# Fitting a minibinder to a cupin domain protein

A histidine sits in a loop of our target, a cupin domain protein, offering both a ring to pack against and backbone groups for hydrogen bonding. Around it lie a proline, several lysines and hydrophobic side chains from nearby strands.

Target sequence: MSEHNFQIRQLSDELQPPESGKQNVVLTDDDNTKVVLFAFAAGDGLKEHVAPLPAIIQIIKGEAELTVGEETVAGKPGTWIQMAAKTPHSIKASTPLVMLLTLLK

Starting minibinder, 79 residues: ESERARELRELLRAAAEYLARRGEYEAARRLMELANNPRATESQLNQAFAAAMEAHLEKGNSGLYDFLEDRYGNIELFV

The two are predicted to dock like this:
């Protein structure tokens, strides 16, 4: 266990998209933030909904069609989305997808 | 009814329990009534859950979030 509070990760290597469905791994969970890496098989994702926390979504690997508010986004590696709580959004993986979610508590 | 709607109803009941323990009885009652309303849609359940959580978090208190996350562990409901 480190005496210092930091992590170093290569996100593209951390999680492989499954053949079907989705999975995740929690990278950090403290009083202020929760950081989760998601992986989706092509065609999977999250139907439109609102979430209770402000969030940042970053696409690490693959491609997706996203909706955020009334915007449609063709997501690709490097796509970065910051949204307040209760912002309607949806995610559909076009290819096997890896995305990073940062939740602000 | 979808699995997501069932999970949202469980979350709303747990949130109501948390709020009641804190003495927020009217808010708890409203959430419980919605969670038990057979006509509530998944969208209505989702909106109410997010609103209750957001209002609580804006006070600088992650207690409700931590209570629900510890109890359920399904991160997809919080995304």
């Amino acid at each position: 266990m480190s005496e210092h509070n930091f992590q170093i990760r290569q996100l593209s290597d951390e999680l492989q998209p499954p053949e079907s469905g989705k999975q995740n791994v929690v990278l950090t969970d403290d009083d202020n933030t929760k950081v989760v890496l998601f992986a989706f098989a092509a065609g999977d994702g999250l139907k439109e909904h609102v979430a209770p926390l402000p969030a940042i979504i970053q696409i690490i690997k693959g491609e997706a069609e996203l909706t955020v508010g009334e915007e449609t986004v063709a997501g690709k590696p490097g796509t970065w989305i910051q949204m307040a709580a209760k912002t309607p959004h949806s995610i559909k993986a076009s290819t096997p997808l890896v995305m990073l979610l940062t939740l602000l508590k | 009814e979808s699995e997501r709607a069932r999970e949202l109803r469980e979350l709303l009941r747990a949130a109501a329990e948390y709020l009641a323990r804190r003495g927020e009885y009217e808010a708890a009652r409203r959430l419980m009534e919605l969670a038990n309303n057979p006509r509530a849609t998944e969208s209505q359940l989702n909106q109410a859950f997010a609103a209750a959580m957001e209002a609580h978090l804006e006070k600088g208190n992650s207690g409700l979030y931590d209570f629900l996350e510890d109890r359920y562990g399904n991160i997809e409901l919080f995304v």

That histidine is target H49. The binder's helices 1 and 3 meet its loop, helix 4 lies near target K34 and K105, and the binder's C-terminal loop reaches the strands. Each mutant is built on the current lead, the best design so far, and compared with it. All structures and binding effects here are computed estimates that would need to be checked by experiment.

## 1. L77->F

L77->F may make the binder far more potent than the starting design, according to the prediction. In the binder's terminal loop, leucine only grazes target P52, whereas phenylalanine rests against target H49, plausibly because a flat ring suits the histidine. Binder R4 and E76 also gain hydrogen bonds to target E48 and H49, although some packing is lost elsewhere. This mutant becomes the current lead.

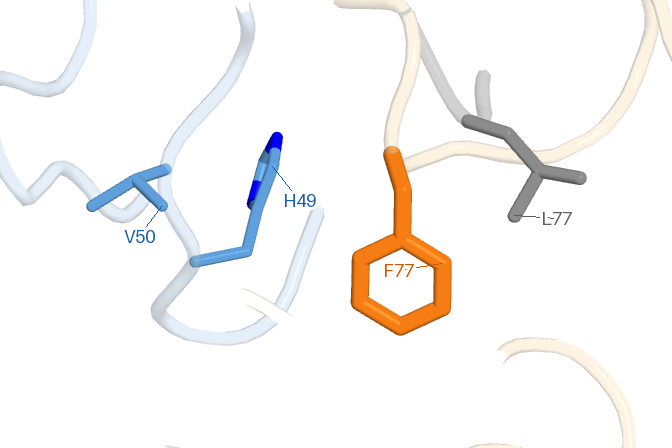
L77->F beside target H49 and V50, with the old side chain gray, the new one orange and target residues blue. These views use one predicted model apiece and draw its polar contacts as dashes; the text follows the consensus of the predictions, so the two can differ.

## 2. V79->I

In the modelled complex, the V79->I mutant binds far less favorably than the current lead. The binder's last residue, V79, nestles against target F38 and L101 while its backbone hydrogen-bonds to target H49 and H89. With isoleucine, the binder cannot be placed reliably, so the contacts do not explain why such a small addition costs so much.

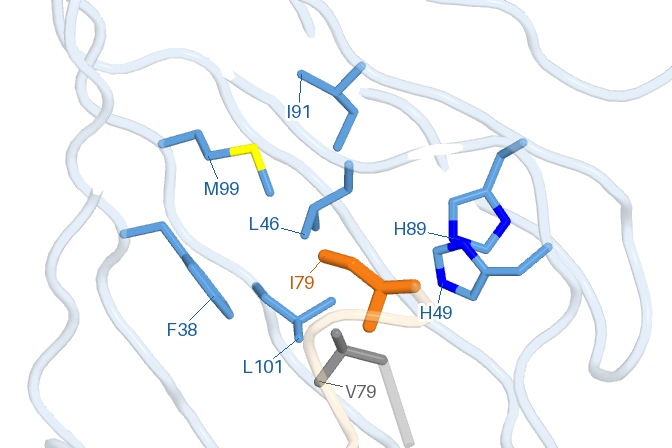
V79->I among target F38, L46, H49, H89 and L101.

## 3. R4->W and E54->G

Consider R4->W with E54->G, a pair predicted to worsen binding greatly. In the lead, helix 1's R4 lies against target K47 and hydrogen-bonds to the backbone of target E48, while helix 3's E54 forms a salt bridge with target K86. The mutant has no dependable pose. Both charges disappear, and glycine can destabilize a helix, so either mutation could be responsible.

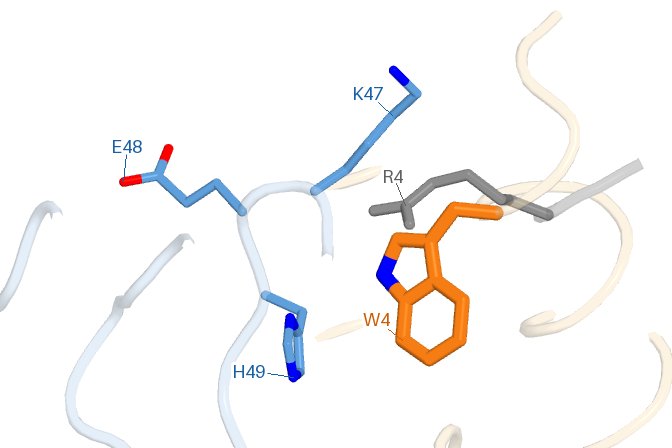
R4->W near target K47, E48 and H49.

## 4. Q47->Y and S62->R

Per the model, Q47->Y with S62->R probably enhances recognition of the target. On helix 3, glutamine touches target V50, whereas tyrosine meets target K86, which binder A50 now leaves. On helix 4, serine has no lasting partner, but the longer arginine reaches target D31 and hydrogen-bonds to its backbone. Either new contact may help, and both mutations are carried forward.

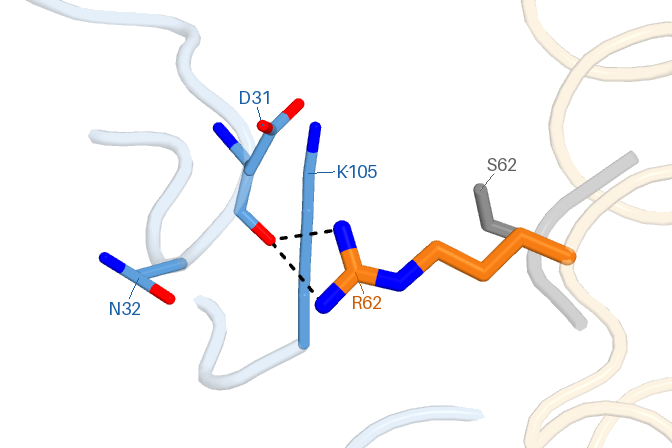
S62->R near target D31, N32 and K105.

## 5. R4->L and E69->D

By the model's reckoning, the mutant with R4->L and E69->D is a much weaker binder than the current lead. Leucine, whose side chain cannot donate hydrogen bonds, loses arginine's hold on target K47 and E48. On helix 4, aspartate preserves both the salt bridge to target K34 and the proximity to like-charged target D29. That points toward position 4 without isolating it.

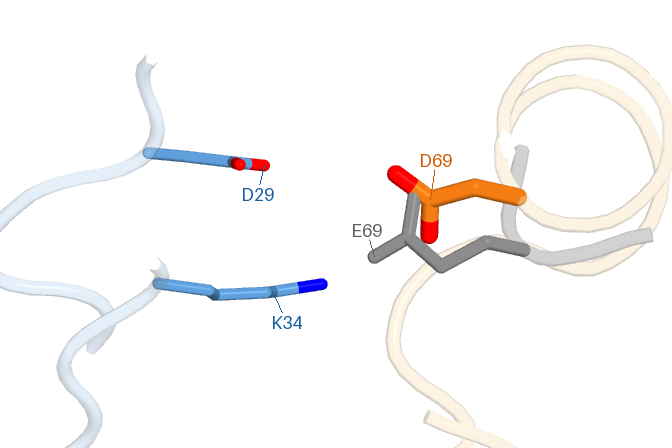
E69->D beside target D29 and K34.

## 6. N46->H and V79->M

N46->H with V79->M is expected to leave the binder far less potent than the current lead. Helix 3's N46 normally touches target H49 and hydrogen-bonds to the backbone of target V50, while binder V79 meets the strands. A bulkier histidine or a more flexible methionine might upset these fits, but no trustworthy pose emerges to show how.

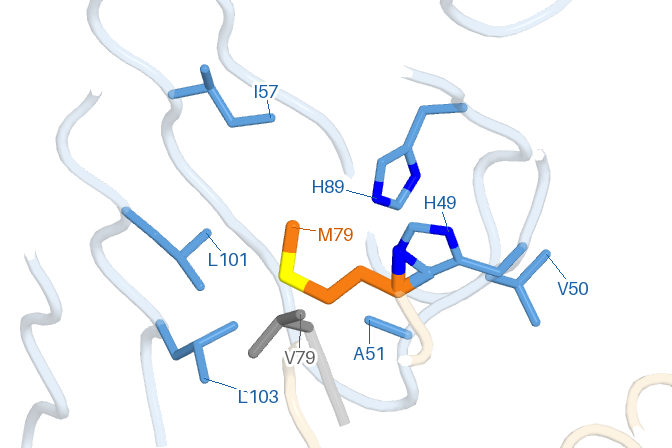
V79->M with target H49, H89, L101 and L103.

## 7. M53->I

In simulations of the complex, the M53->I mutant binds about as favorably as the current lead. Both side chains reach from helix 3 to target P52, suggesting that either hydrophobic shape can cover the proline ring. Other contacts are traded: binder F77 leaves target H49, for example, while binder Y65 meets target K105. The lead keeps methionine.

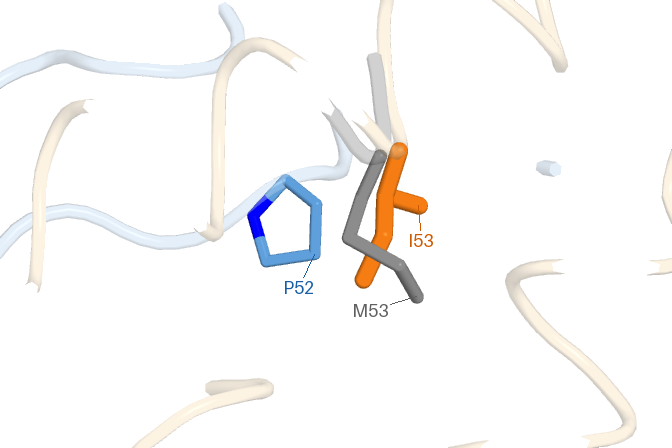
M53->I beside target P52.

## 8. R4->K and F78->V

Take R4->K with F78->V, which sharply worsens computed binding. Lysine keeps the positive charge but loses the contacts with target K47 and E48. In the terminal loop, F78 only brushes target A51, P52 and L103, and valine makes no persistent contact. The whole binder shifts, and its E76 switches from target K22 to K34. Neither mutation can be blamed alone.

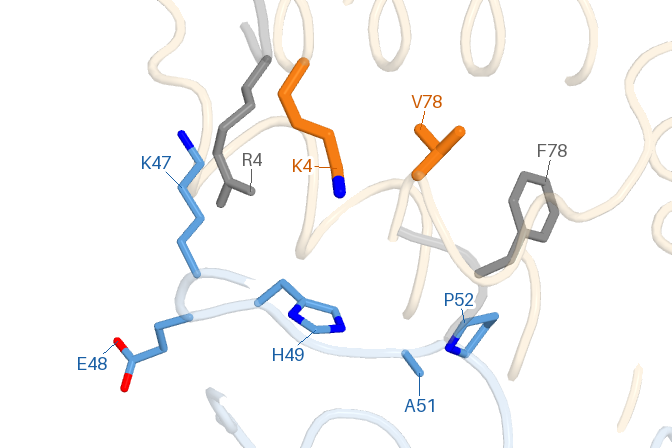
R4->K and F78->V with target K47, E48, H49, A51 and P52.

## 9. M53->W and E54->L

According to the model, M53->W with E54->L probably impairs recognition severely. These helix 3 positions still touch target P52, A85 and K86, but leucine cannot form the salt bridge to K86. Binder A50 changes partners, and binder L57 loses target L53. Bulky tryptophan may alter how the helix sits, though its effect is not separated from leucine's.

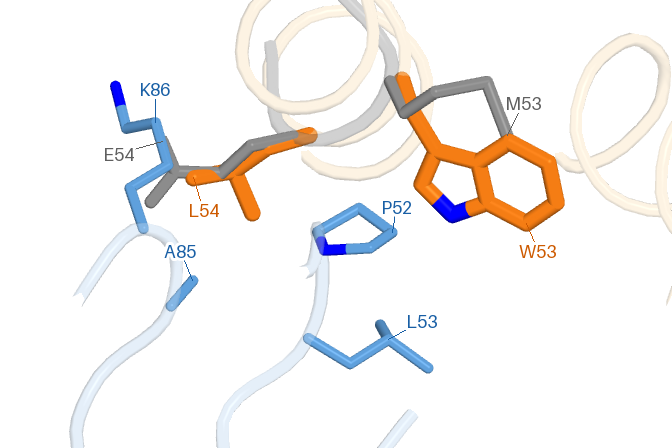
M53->W and E54->L with target P52, L53, A85 and K86.

## 10. E76->Y

The model rates the E76->Y mutant a far weaker binder than the current lead. In the terminal loop, E76 forms a salt bridge with target K22 and a backbone hydrogen bond with target H49. Uncharged tyrosine keeps neither, and binder R4 also loses its contacts. Because this mutation comes alone, it suggests that glutamate helps position more than its own loop.

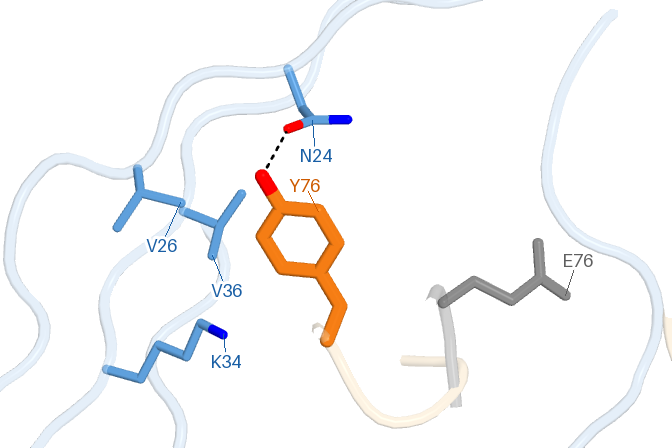
E76->Y near target N24, V26, K34 and V36, with the old binder laid onto the new pose.

## 11. R4->Y and E76->D

R4->Y with E76->D may render the binder much less potent, the prediction indicates. Tyrosine gives up target K47 and E48 and merely skims target H49. Aspartate retains the salt bridge to target K22 but loses the backbone hydrogen bond to H49, which binder F77 also leaves. The shorter acid may displace the loop, but the loss of arginine could also account for the result.

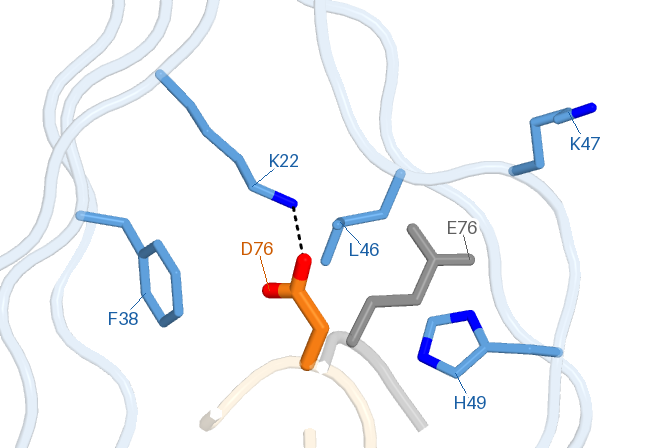
E76->D with target K22, F38, L46, K47 and H49.

## 12. R4->G and A50->E

When the complex is simulated, the mutant with R4->G and A50->E binds far less favorably than the current lead. Helix 3's small A50 sits against target V50 and A51, where a charged glutamate may fit poorly. Glycine removes the side chain that reaches target K47 and E48. Without a reliable pose, both explanations remain tentative.

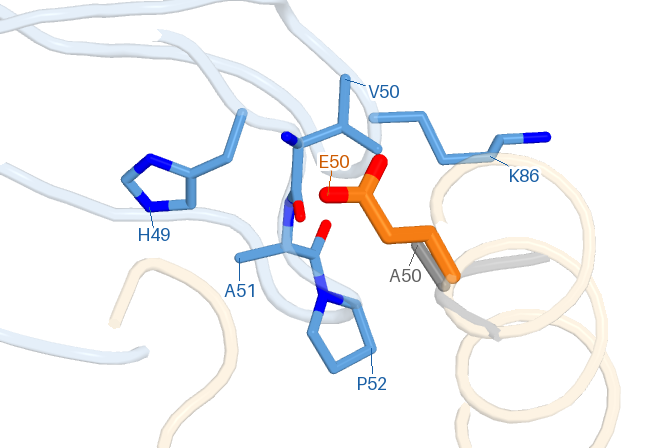
A50->E laid onto the earlier design's pose, near target H49, V50, A51, P52 and K86.

## 13. E58->R and I75->M

Consider E58->R with I75->M, which tends to improve predicted binding. Helix 3's E58 has no stable partner, and arginine puts a positive charge near target K86, ordinarily a drawback. Loop position 75 makes no sustained contact before or after. Binder R62 gains packing against target K105, but the contacts do not clearly explain the improvement. Both mutations enter the current lead.

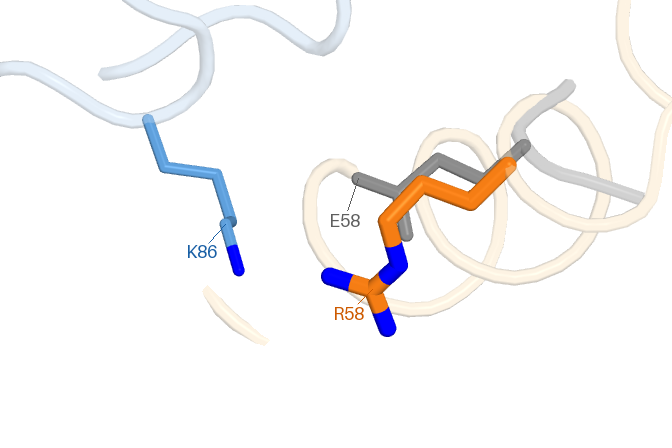
E58->R near target K86.

## 14. E54->Y

Per the model, E54->Y probably leaves recognition intact. Like glutamate, tyrosine lies against target A85 and K86, but it forms no salt bridge. The charge pair therefore seems dispensable at this helix 3 position, at least when an aromatic ring supplies the packing. The lead keeps glutamate.

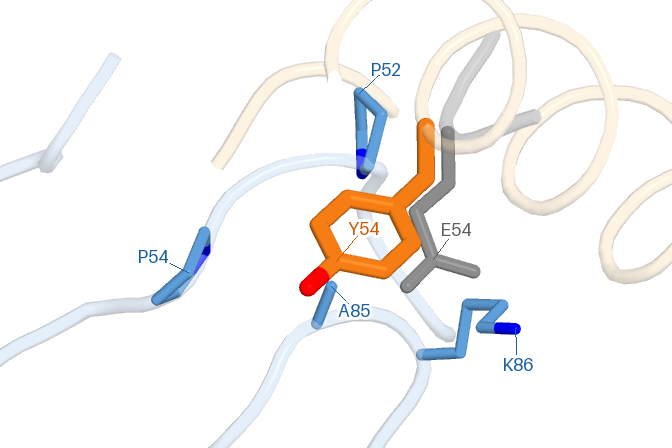
E54->Y with target P52, P54, A85 and K86.

## 15. F77->L

By the model's estimate, the F77->L mutant is a weaker binder than the current lead. Restoring leucine exchanges the ring's packing against target H49 for glancing contacts along target H49 to P52. This agrees with the first mutant and supports a preference for phenylalanine, which stays.

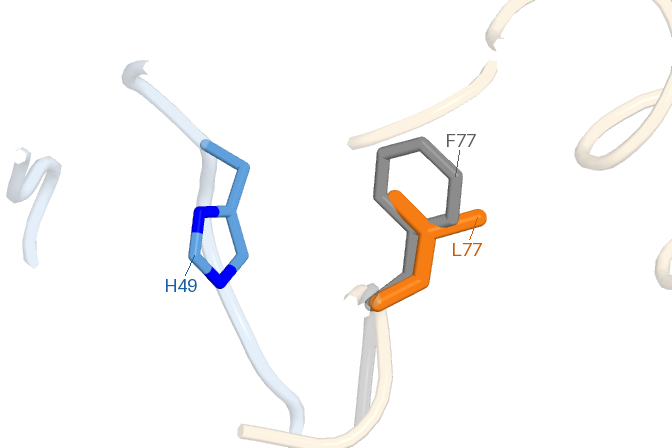
F77->L beside target H49.

## 16. E54->D and R62->L

E54->D with R62->L is predicted to leave the binder about equally potent. Aspartate keeps the packing against target A85 and K86, along with the salt bridge. Leucine loses the hydrogen bond to target D31 but touches D31 and K105 without bringing a positive charge near that target lysine. These effects may offset one another, and the lead is unchanged.

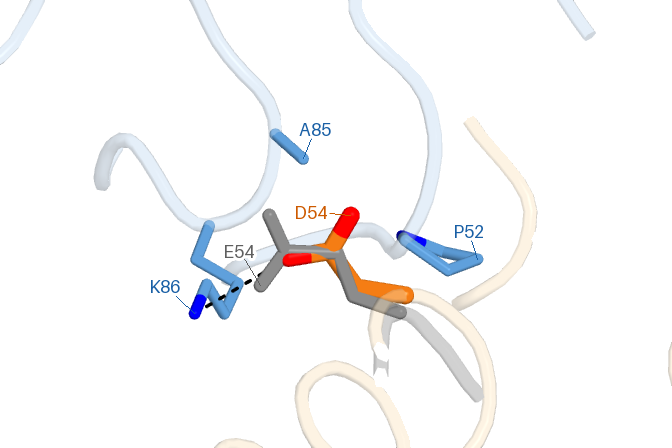
E54->D with target P52, A85 and K86.

## 17. R62->V and V79->F

In the computed complex, the mutant with R62->V and V79->F binds about as favorably as the current lead. Binder V62 loses touch with target D31 and K105. Binder F79 keeps the contacts with target F38, L101 and H89 and adds L103. A gain might mask a loss, but size alone seems not to explain the isoleucine result at position 79. Neither mutation is kept.

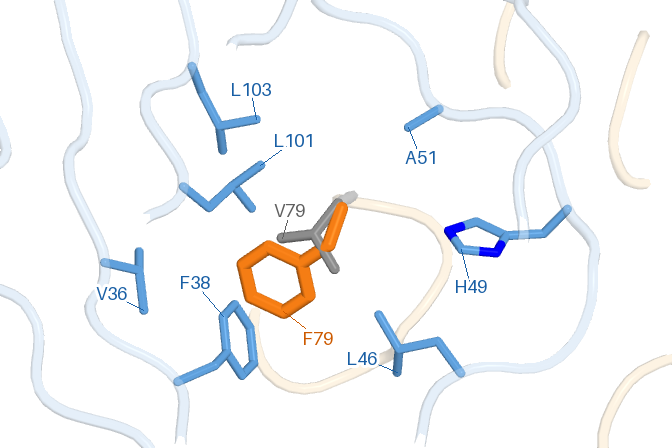
V79->F among target V36, F38, L46, L101 and L103.

## 18. R4->Y and N46->S

Take R4->Y with N46->S, which greatly worsens modelled binding. Tyrosine touches target K47 but loses the hydrogen bond to target E48. Serine, perhaps too short, hardly reaches target H49 and V50 and loses asparagine's bond to the V50 backbone. Binder F77 also leaves target H49. Either mutation may contribute, and the lead stands.

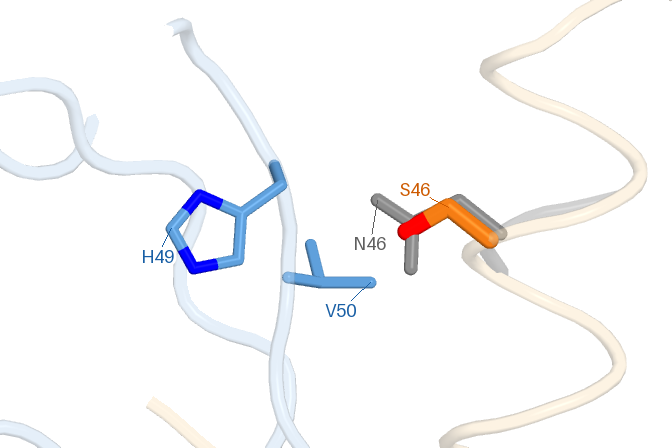
N46->S beside target H49 and V50.

## What the target wants from a binder

The best design overall is mutant 13, carrying Q47->Y, E58->R, S62->R, I75->M and L77->F. It is predicted to bind far better than the start, with a confidently modelled interface.

Final sequence: ESERARELRELLRAAAEYLARRGEYEAARRLMELANNPRATESQLNYAFAAAMEAHLRKGNRGLYDFLEDRYGNMEFFV

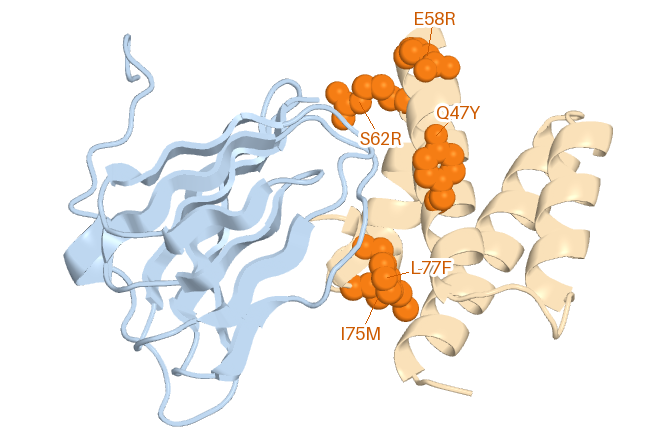
The whole final complex, with the target pale blue, the binder pale orange and side chains that differ from the start as orange spheres.

The predictions speak most clearly about the binder's terminal loop. They favor glutamate at 76 opposite target K22, phenylalanine at 77 against target H49, and valine at 79 against target F38 and L101. Phenylalanine at 79 is also tolerated alongside R62->V.

They also appear to favor binder R4 and N46, which hydrogen-bond to the target backbone on either side of H49, and a small residue at binder position 50, although these positions change only in double mutants. Binder Y47 with R62, and R58 with M75, are favored as pairs. There is more freedom at binder position 53, where methionine or isoleucine covers target P52, and at 54 and 62, which each accept several side chains.

The predictions argue against isoleucine at binder position 79, tyrosine at 76 and leucine at 77, against combining W53 with L54, and against every tested pair that removes the binder's R4 or N46.